# Nanobody variants against a *Chryseobacterium* protein

The target was a carboxypeptidase regulatory-like domain-containing protein from *Chryseobacterium arthrosphaerae*.

Target sequence: MKSIKILFIVLSLLPFHDLTGQILKGKITDEKTAKPLAGALITFKRVDDNVTGKISANDKGVYQLPESFEKGNYEFEISLKGYKTKSFCVLFRKDTVLDIPMALNVDEKKFD

Starting nanobody, numbered sequentially along the chain: EVQLVESGGGLVQAGGSLRLSCVASGIDFIIYDRAWYRQPPGNERDWVATIKFLGTKYADSVKGRFTVSRDNAKNTLYLQMNSLEPEDTATYYCWDDFFRIWGQGTLVTVSS

A model of the two together, with the target as the first chain:
């Protein structure tokens, strides 16, 4: 009676990881210093169906869109006090790390 | 590292045509906001054209002669230049507004 240990070993070597859901994440950074920027508000819209959302970067400047984001065209708006609002359109084709550099608002007269 | 590489420059007779390319590398996504600039010998860099998700704009000096297009599959921006004049002689640069980076440029020389 032959044991089917080889077949069991082959099945246990099959990848347990499933490619479920797409991931979009990254950091919001100062474009000159590369330092992470906490608390930036990310507003996004998926163009094809107008699904919208808002998320905030955490205290380390990290953001992540909700799971099950889909590939396609997105409109983004990133805002943070003291920085120029950054708006752009992007096409995502797969899981993506998107770091978003922000320019300091040098024309803002907030100091006195 | 994200890089822009221009190509397609060369020597062309007045009235001729050239097509320039700008390939973006180092990213898995397509940023829509791109532009062409040019720097004539001994002069400042001048805006030529901008392409966004929903439209294009041209400097008055090139309107009707130059056309911007893109190929998302190749992450490539094109500048079709028709009816070239000696005043179009310049180094042509691709600009990515999201990353705020320049390509290295490609030289176009239009002889009379």
């Amino acid at each position: 009676m032959k044991s089917i240990k080889i077949l069991f070993i082959v099945l246990s070597l099959l990848p347990f990881h499933d490619l479920t859901g797409q991931i979009l994440k990254g950091k919001i950074t100062d474009e000159k210093t590369a330092k992470p920027l906490a608390g930036a508000l990310i507003t996004f819209k998926r163009v094809d169906d107008n699904v919208t959302g808002k998320i905030s970067a955490n205290d380390k400047g990290v953001y992540q869109l909700p799971e099950s984001f889909e590939k396609g065209n997105y409109e983004f708006e990133i805002s943070l006090k003291g920085y120029k609002t950054k708006s752009f359109c992007v096409l995502f084709r797969k899981d993506t790390v998107l770091d978003i550099p922000m320019a300091l608002n040098v024309d803002e007269k907030k100091f006195d | 590292e994200v890089q822009l590489v221009e190509s397609g420059g060369g020597l062309v007779q007045a009235g001729g045509s050239l097509r320039l390319s700008c390939v973006a590398s180092g990213i898995d996504f397509i940023i829509y906001d791109r532009a062409w600039y040019r720097q004539p010998p001994g002069n400042e860099r001048d805006w030529v054209a901008t392409i966004k998700f929903l439209g294009t704009k041209y400097a008055d000096s090139v309107k009707g002669r130059f056309t911007v297009s893109r190929d998302n599959a190749k992450n490539t921006l094109y500048l079709q230049m028709n009816s070239l004049e000696p005043e179009d002689t310049a180094t042509y640069y691709c600009w990515d507004d999201f990353f705020r980076i320049w390509g290295q440029g490609t030289l176009v020389t239009v002889s009379s």

All structures and binding outcomes here are computed predictions, with no experimental measurements behind them.

## R to Y at position 100

The first mutant changed R to Y at position 100, in CDR3, where the arginine formed a salt bridge with target E31. Our model suggested that recognition was about the same, so the starting design remained the baseline, the best design so far. The tyrosine packed against target E31, P101, M102 and A103 and hydrogen-bonded to K86 and the A103 backbone. These gains may have offset the lost salt bridge and some packing lost elsewhere.

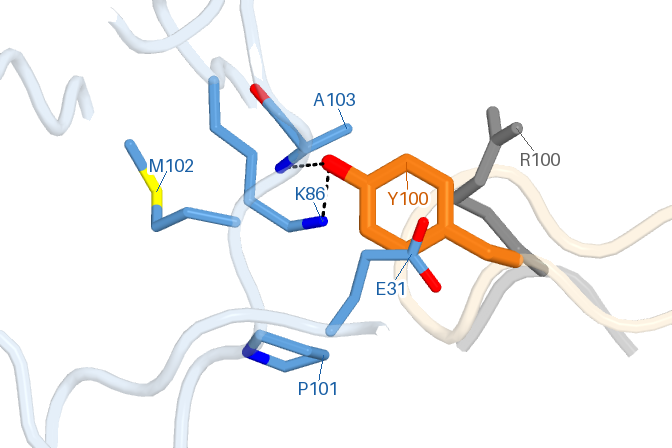
R to Y at position 100, with the old side chain in gray, the new one in orange and target E31, K86, P101, M102 and A103 in blue. Each close-up shows one of several predicted models, with close polar atoms joined by dashes; some don't hold up in repeat predictions, and the text doesn't count them.

## F to Y at position 98

Binder F98 lay against target K86, F88, L98, I100 and P101, and its backbone hydrogen-bonded to K86. Tyrosine here appeared detrimental to predicted binding and was not kept. It retained the packing but traded the K86 bond for one to the target D99 backbone. Accommodating a hydroxyl in this largely nonpolar site may have displaced the residue.

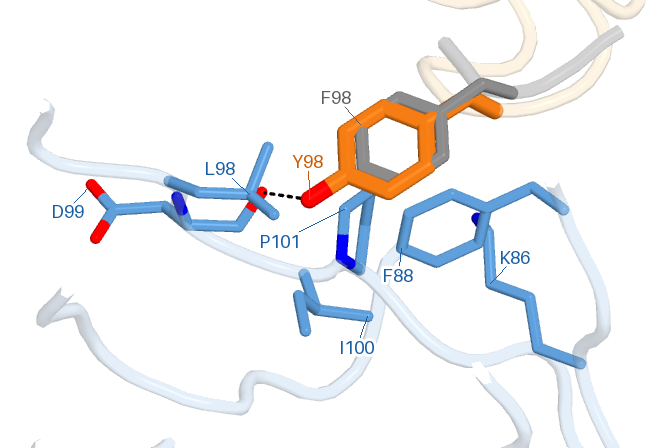
F to Y at position 98, with target K86, F88, L98, D99, I100 and P101.

## I to L at position 31, Y to T at 32 and F to Y at 53

In CDR1, I31 touched target V90, while Y32 covered N73 and C89 through L91, hydrogen-bonding to N73 and, backbone to backbone, to C89. F53, in CDR2, touched target V47, N73 and C89. Judged against the baseline, the three changes conferred diminished predicted binding. The pose shifted: binder L31 took over the backbone bond to target C89, T32 had no stable partner, and Y53 met target E75 and C89. No single change could be blamed.

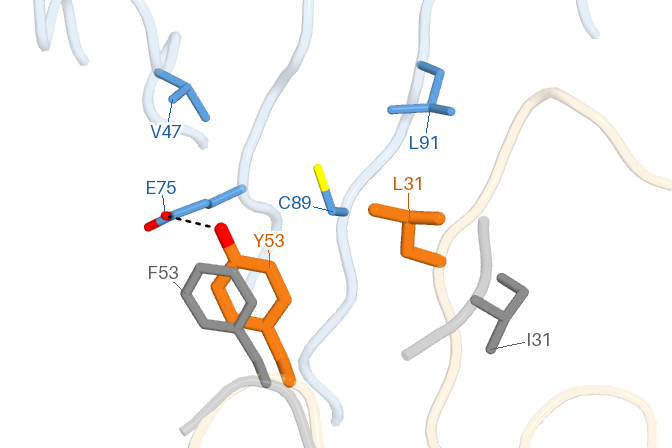
F to Y at position 53 and I to L at 31, with the old binder overlaid on the new pose beside target V47, E75, C89 and L91.

## D to E at position 28, F to Q at 29 and Y to L at 32

Binder D28 formed a salt bridge with target K94, F29 rested on target V90, F92, T96 and L98, and Y32 spanned target N73 and C89 through L91. With all three replaced, binding was predicted to be poorer. E28 made no lasting contact, Q29 only grazed target L91, and L32 kept the backbone bond but lost target N73 and V90. Reduced nonpolar coverage and the broken salt bridge could both have contributed.

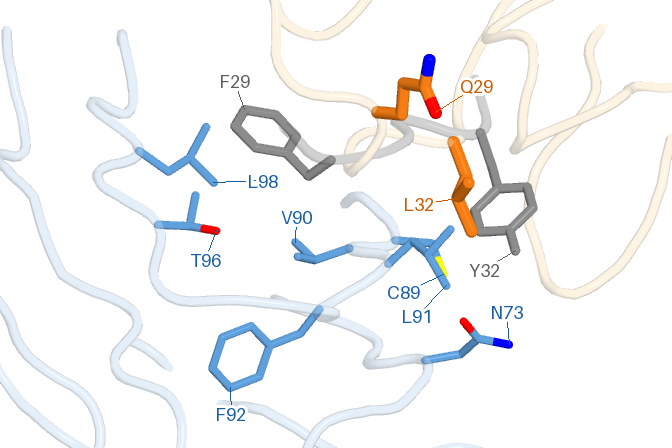
Y to L at position 32 and F to Q at 29, with target N73, C89 through F92, T96 and L98.

## F to A at position 53

The ring of binder F53 contacted target V47, N73 and C89. Our model suggested that trimming it to alanine hindered recognition, and the baseline stood. Only the C89 contact survived, probably because a methyl group could not span the same surface.

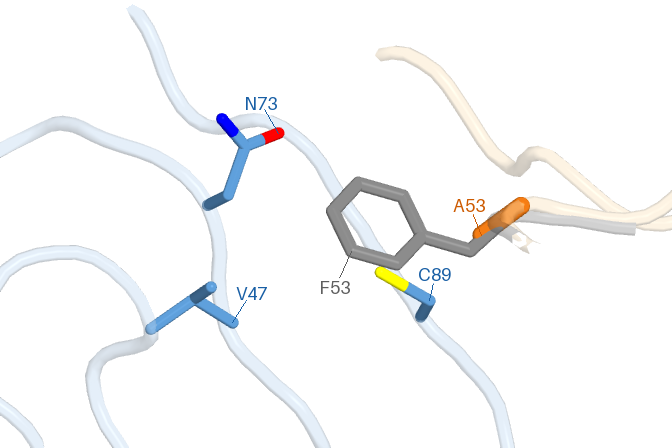
F to A at position 53, with target V47, N73 and C89.

## F to M at position 98

This mutant put methionine in place of binder F98, which sat among target K86, F88, L98, I100 and P101. The change appeared unfavorable for predicted binding. Methionine kept the backbone bond to target K86 but packed only against F88 and V90. A flexible chain apparently filled this site less well than a flat, nonpolar ring.

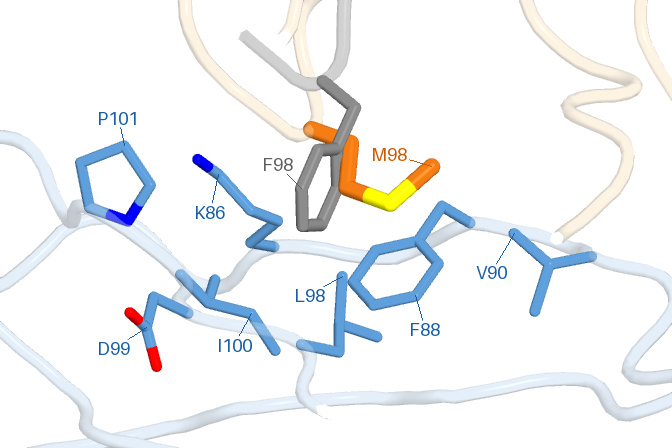
F to M at position 98, with target K86, F88, V90 and L98 through P101.

## R to F at position 100

Phenylalanine replaced binder R100, the salt-bridge partner of target E31. Relative to the baseline, it conferred no clear change in predicted binding and was not adopted. The ring lay against target E31, P101 and A103. As with tyrosine, aromatic packing seemed to compensate for the charge pair without surpassing it.

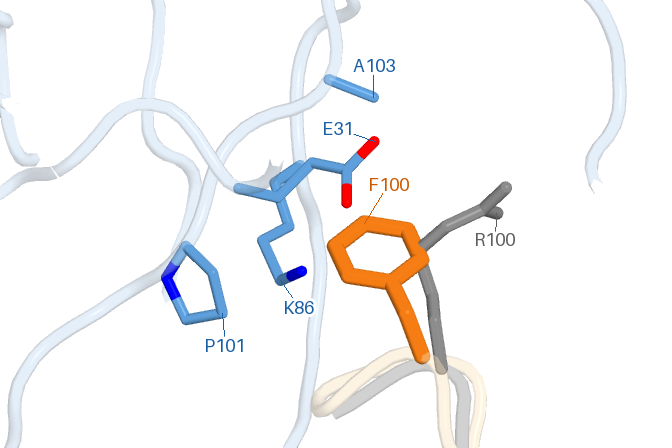
R to F at position 100, with target E31, K86, P101 and A103.

## I to L at position 31, Y to E at 32 and F to V at 53

Binder I31, Y32 and F53 together covered target V47, N73 and C89 through L91. With these changes, predicted binding was far poorer. No reliable pose emerged, so new contacts could not be assigned. Removing two rings and bringing a charge to a mostly nonpolar surface was a plausible cause.

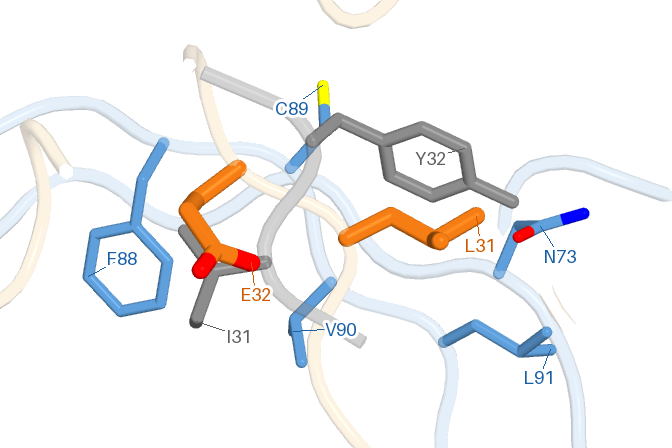
Y to E at position 32 and I to L at 31, with the mutant overlaid on the earlier pose beside target N73 and F88 through L91.

## F to Y at position 29

Binder F29 packed against target V90, F92, T96 and L98. Our model suggested that tyrosine here enhanced recognition, and this mutant became the baseline. Y29 touched the same residues and formed no new hydrogen bond, so the contacts did not explain the gain.

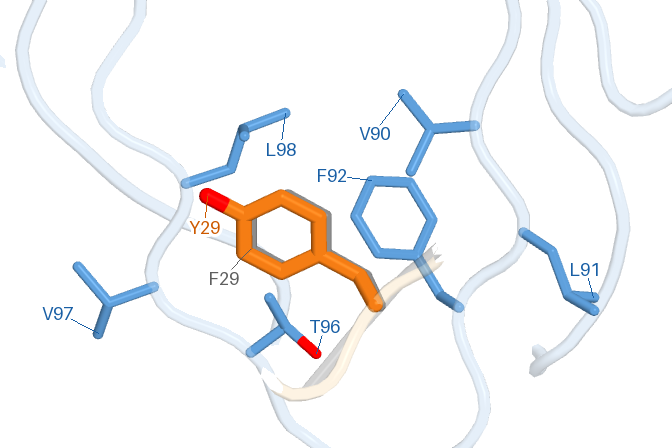
F to Y at position 29, with target V90 through F92 and T96 through L98.

## Y to N at position 32

Binder Y32 hydrogen-bonded to target N73 and C89 and also covered V90 and L91. Asparagine appeared detrimental to modelled binding and was discarded. It merely brushed target F88, and the pose shifted. Binder Y29 and I31 gained backbone bonds to target L91 and C89, respectively, while binder D28 lost its salt bridge. Here the new contacts apparently failed to repay those given up.

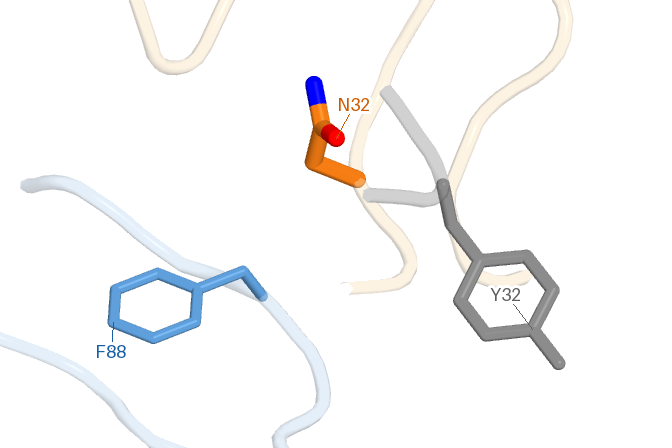
Y to N at position 32, with the old binder overlaid on the new pose beside target F88.

## I to M at position 30, F to L at 53 and R to L at 100

Binder I30 touched target L91 and shared a backbone bond with it, F53 contacted target V47, N73 and C89, and R100 paired with target E31. Compared with the baseline, this mutant showed greatly diminished predicted binding. It had no dependable pose. Disturbing all three CDRs at once may have been too much, but the individual effects could not be separated.

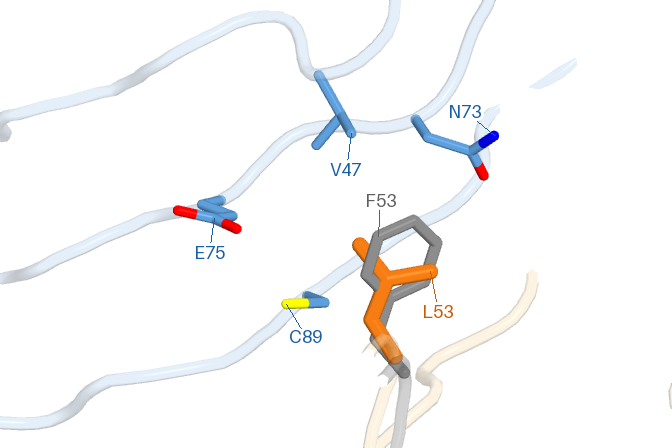
F to L at position 53, with target V47, N73, E75 and C89.

## Y to K at position 29

Binder Y29 occupied the patch formed by target V90, F92, T96 and L98. With lysine in its place, binding was expected to be much poorer, and the baseline held. Lysine touched target T96 and L98 and hydrogen-bonded to the V97 backbone, but the pose shifted and the salt bridge to target K94 broke. A slender, charged chain was probably a poor substitute for a ring on this patch.

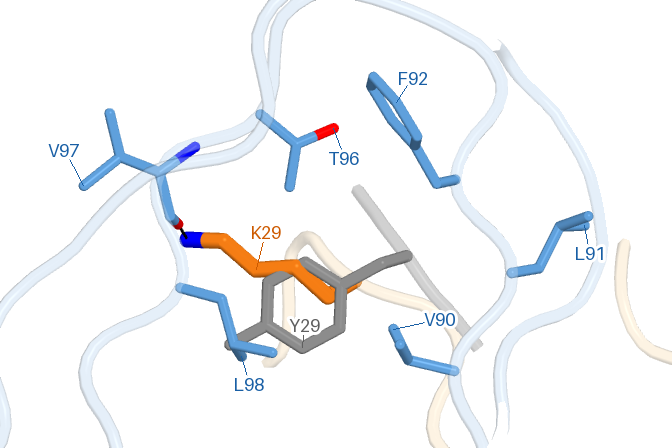
Y to K at position 29, with target V90 through F92 and T96 through L98.

## Y to R at position 32, L to R at 54 and R to Y at 100

Binder Y32 engaged target N73 and C89 through L91, L54 had no consistent contact, and R100 paired with target E31. Our model suggested that the combination enhanced recognition, and all three changes entered the baseline.

The pose shifted, with binder Y29 gaining a backbone bond to target L91, I30 settling against target F88 and L98, and D28 losing its salt bridge. R32 and R54 only skimmed target F88 and E75, respectively. Y100 packed against target E31, K86 and P101 through A103, hydrogen-bonding to K86 and the A103 backbone. Because Y100 alone had been neutral, the gain may have depended on the new pose or on the arginines.

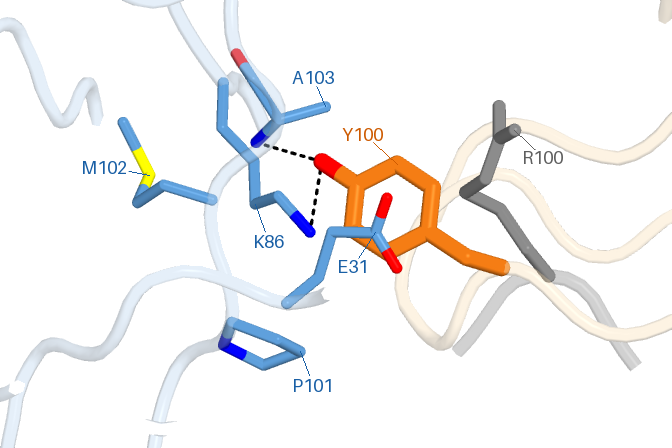
R to Y at position 100, with target E31, K86, P101, M102 and A103.

## Y to L at position 29

In the new baseline, Y29 packed against target T96 and shared a backbone bond with target L91. Leucine appeared to weaken predicted binding and was not kept. Both interactions persisted, so the contacts left the loss unexplained, although the broader ring may have fitted better.

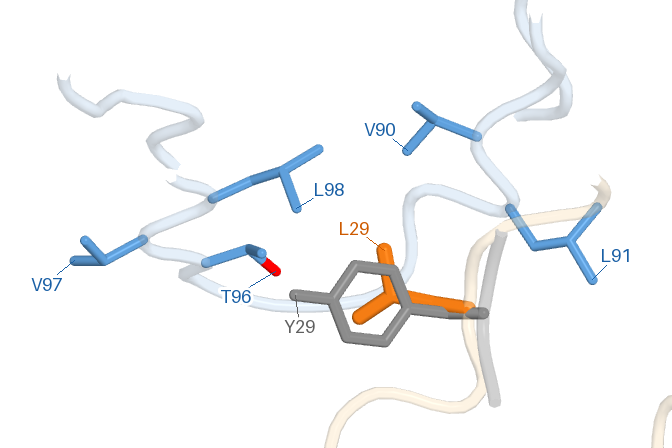
Y to L at position 29, with target V90, L91 and T96 through L98.

## Y to H at position 100

Binder Y100 reached target E31, K86 and P101 through A103. Judged against the baseline, histidine conferred diminished predicted binding. It touched and hydrogen-bonded to target E31 alone, and binder F98 lost contact with target L98. The smaller ring probably could not bridge the site.

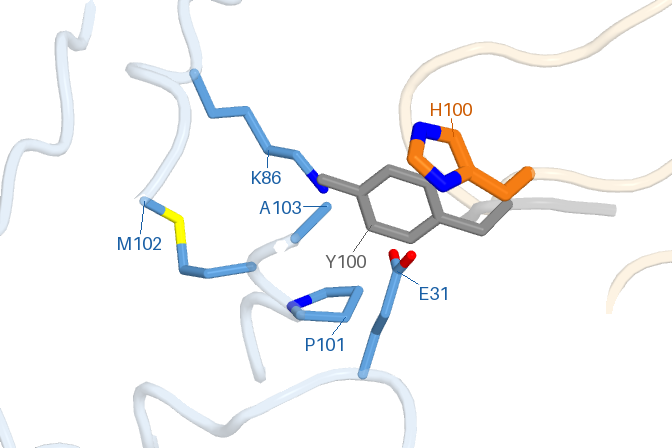
Y to H at position 100, with target E31, K86, P101, M102 and A103.

## I to L at position 30, R to F at 32 and Y to N at 100

Binder I30 rested on target F88 and L98, R32 grazed target F88, and Y100 covered target E31, K86 and P101 through A103. With these three changes, binding was predicted to be far poorer. CDR1 returned to its earlier alignment, with L30 backbone-bonded to target L91 and F32 to target C89, while N100 scarcely reached target E31. Losing the tyrosine's contacts likely contributed, though that effect was not isolated.

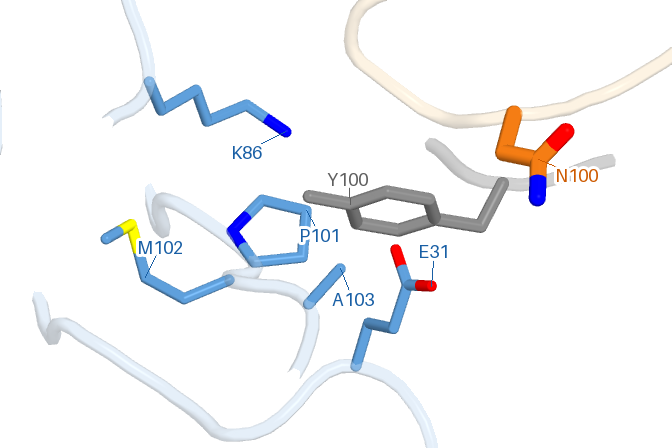
Y to N at position 100, with target E31, K86, P101, M102 and A103.

## Y to R at position 100

This mutant restored arginine in place of binder Y100, which hydrogen-bonded to target K86 and A103 and packed against E31, P101 and M102. Our model suggested that the reversal hindered recognition, so tyrosine stayed. Arginine regained the salt bridge with target E31 and touched A103, but lost the other partners and lay near the like-charged target K84. Tyrosine's wider contacts therefore seemed to matter in this background, unlike in the starting design.

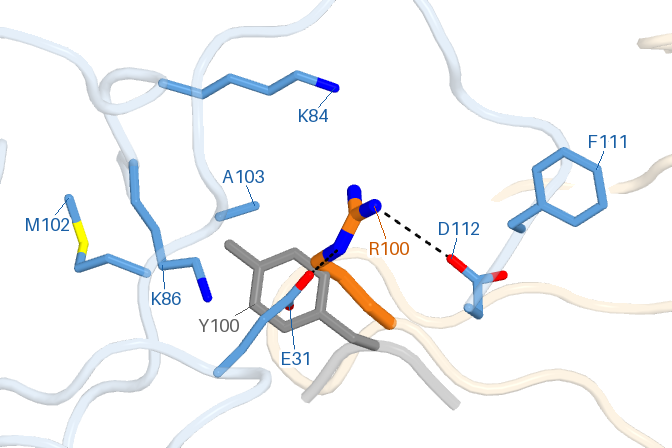
Y to R at position 100, with target E31, K84, K86, M102, A103, F111 and D112.

## Y to K at position 29, in the shifted pose

Lysine again replaced binder Y29, which now contacted target L91 and T96. The change appeared detrimental to predicted binding and was dropped. Lysine kept both interactions and added packing against target L98 and a hydrogen bond to the V97 backbone. Contacts alone did not account for the loss, which may have reflected the cost of partly burying a charge.

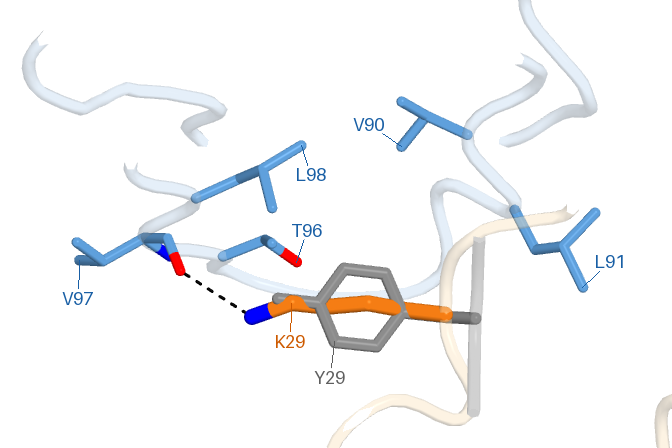
Y to K at position 29, with target V90, L91 and T96 through L98.

## D to N at position 97

Binder D97 made only glancing contact with target K86. Relative to the baseline, asparagine conferred no appreciable change in predicted binding and was not adopted. Its contact was equally marginal, suggesting that the charge here contributed little.

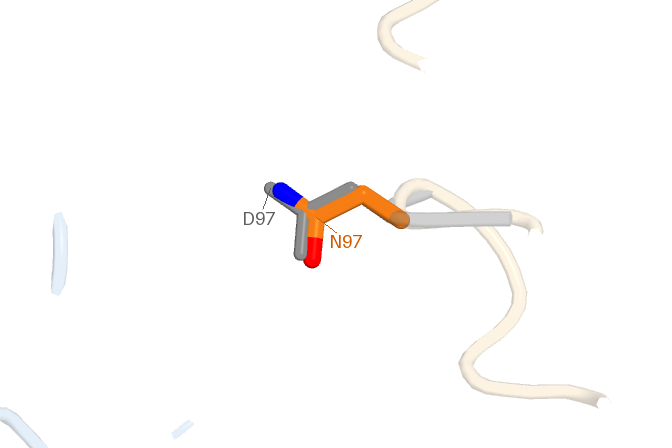
D to N at position 97, with no target residue near enough to be drawn.

## The resulting design

The best design carried F to Y at position 29, Y to R at 32, L to R at 54 and R to Y at 100. It was predicted to bind far better than the starting nanobody, and its interface was modelled with confidence.

Final sequence: EVQLVESGGGLVQAGGSLRLSCVASGIDYIIRDRAWYRQPPGNERDWVATIKFRGTKYADSVKGRFTVSRDNAKNTLYLQMNSLEPEDTATYYCWDDFFYIWGQGTLVTVSS

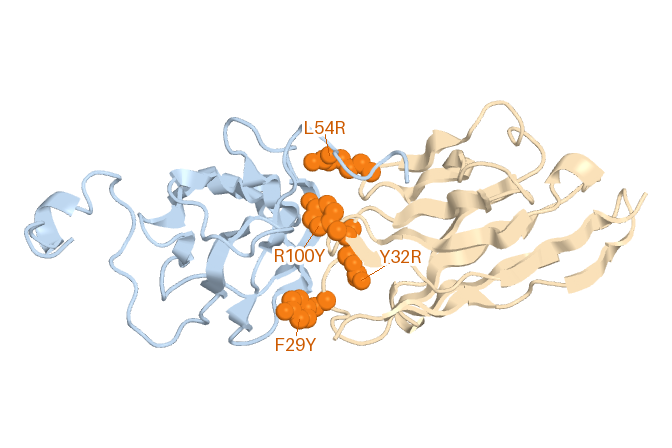
The final complex, with the target in pale blue, the binder in pale orange and side chains that differ from the start as orange spheres.

## What the target favored

The predictions favored a binder that paired its backbone with the target strand carrying C89 and L91 and covered the adjacent nonpolar surface. Binder Y29 and I31 supplied those backbone bonds, while hydrophobic I30 covered target F88 and L98. At position 29, tyrosine was preferred to phenylalanine, leucine and lysine.

Three other aromatic residues completed the modelled interface. Binder F53 lay against target E75, S87 and F88, and had outperformed alanine in the original pose. Binder F98, set among target K86, F88, L98, I100 and P101, was favored over tyrosine and methionine. In the final pose, binder position 100 favored tyrosine, which combined broad packing with hydrogen bonds to target K86 and A103.

The predictions argued against a positive charge at binder position 29, smaller or more flexible side chains at 53 and 98, and giving up Y100 for a salt bridge. Replacing binder Y32 was favorable only in the mutant that combined R32, R54 and Y100, so these three are best carried together.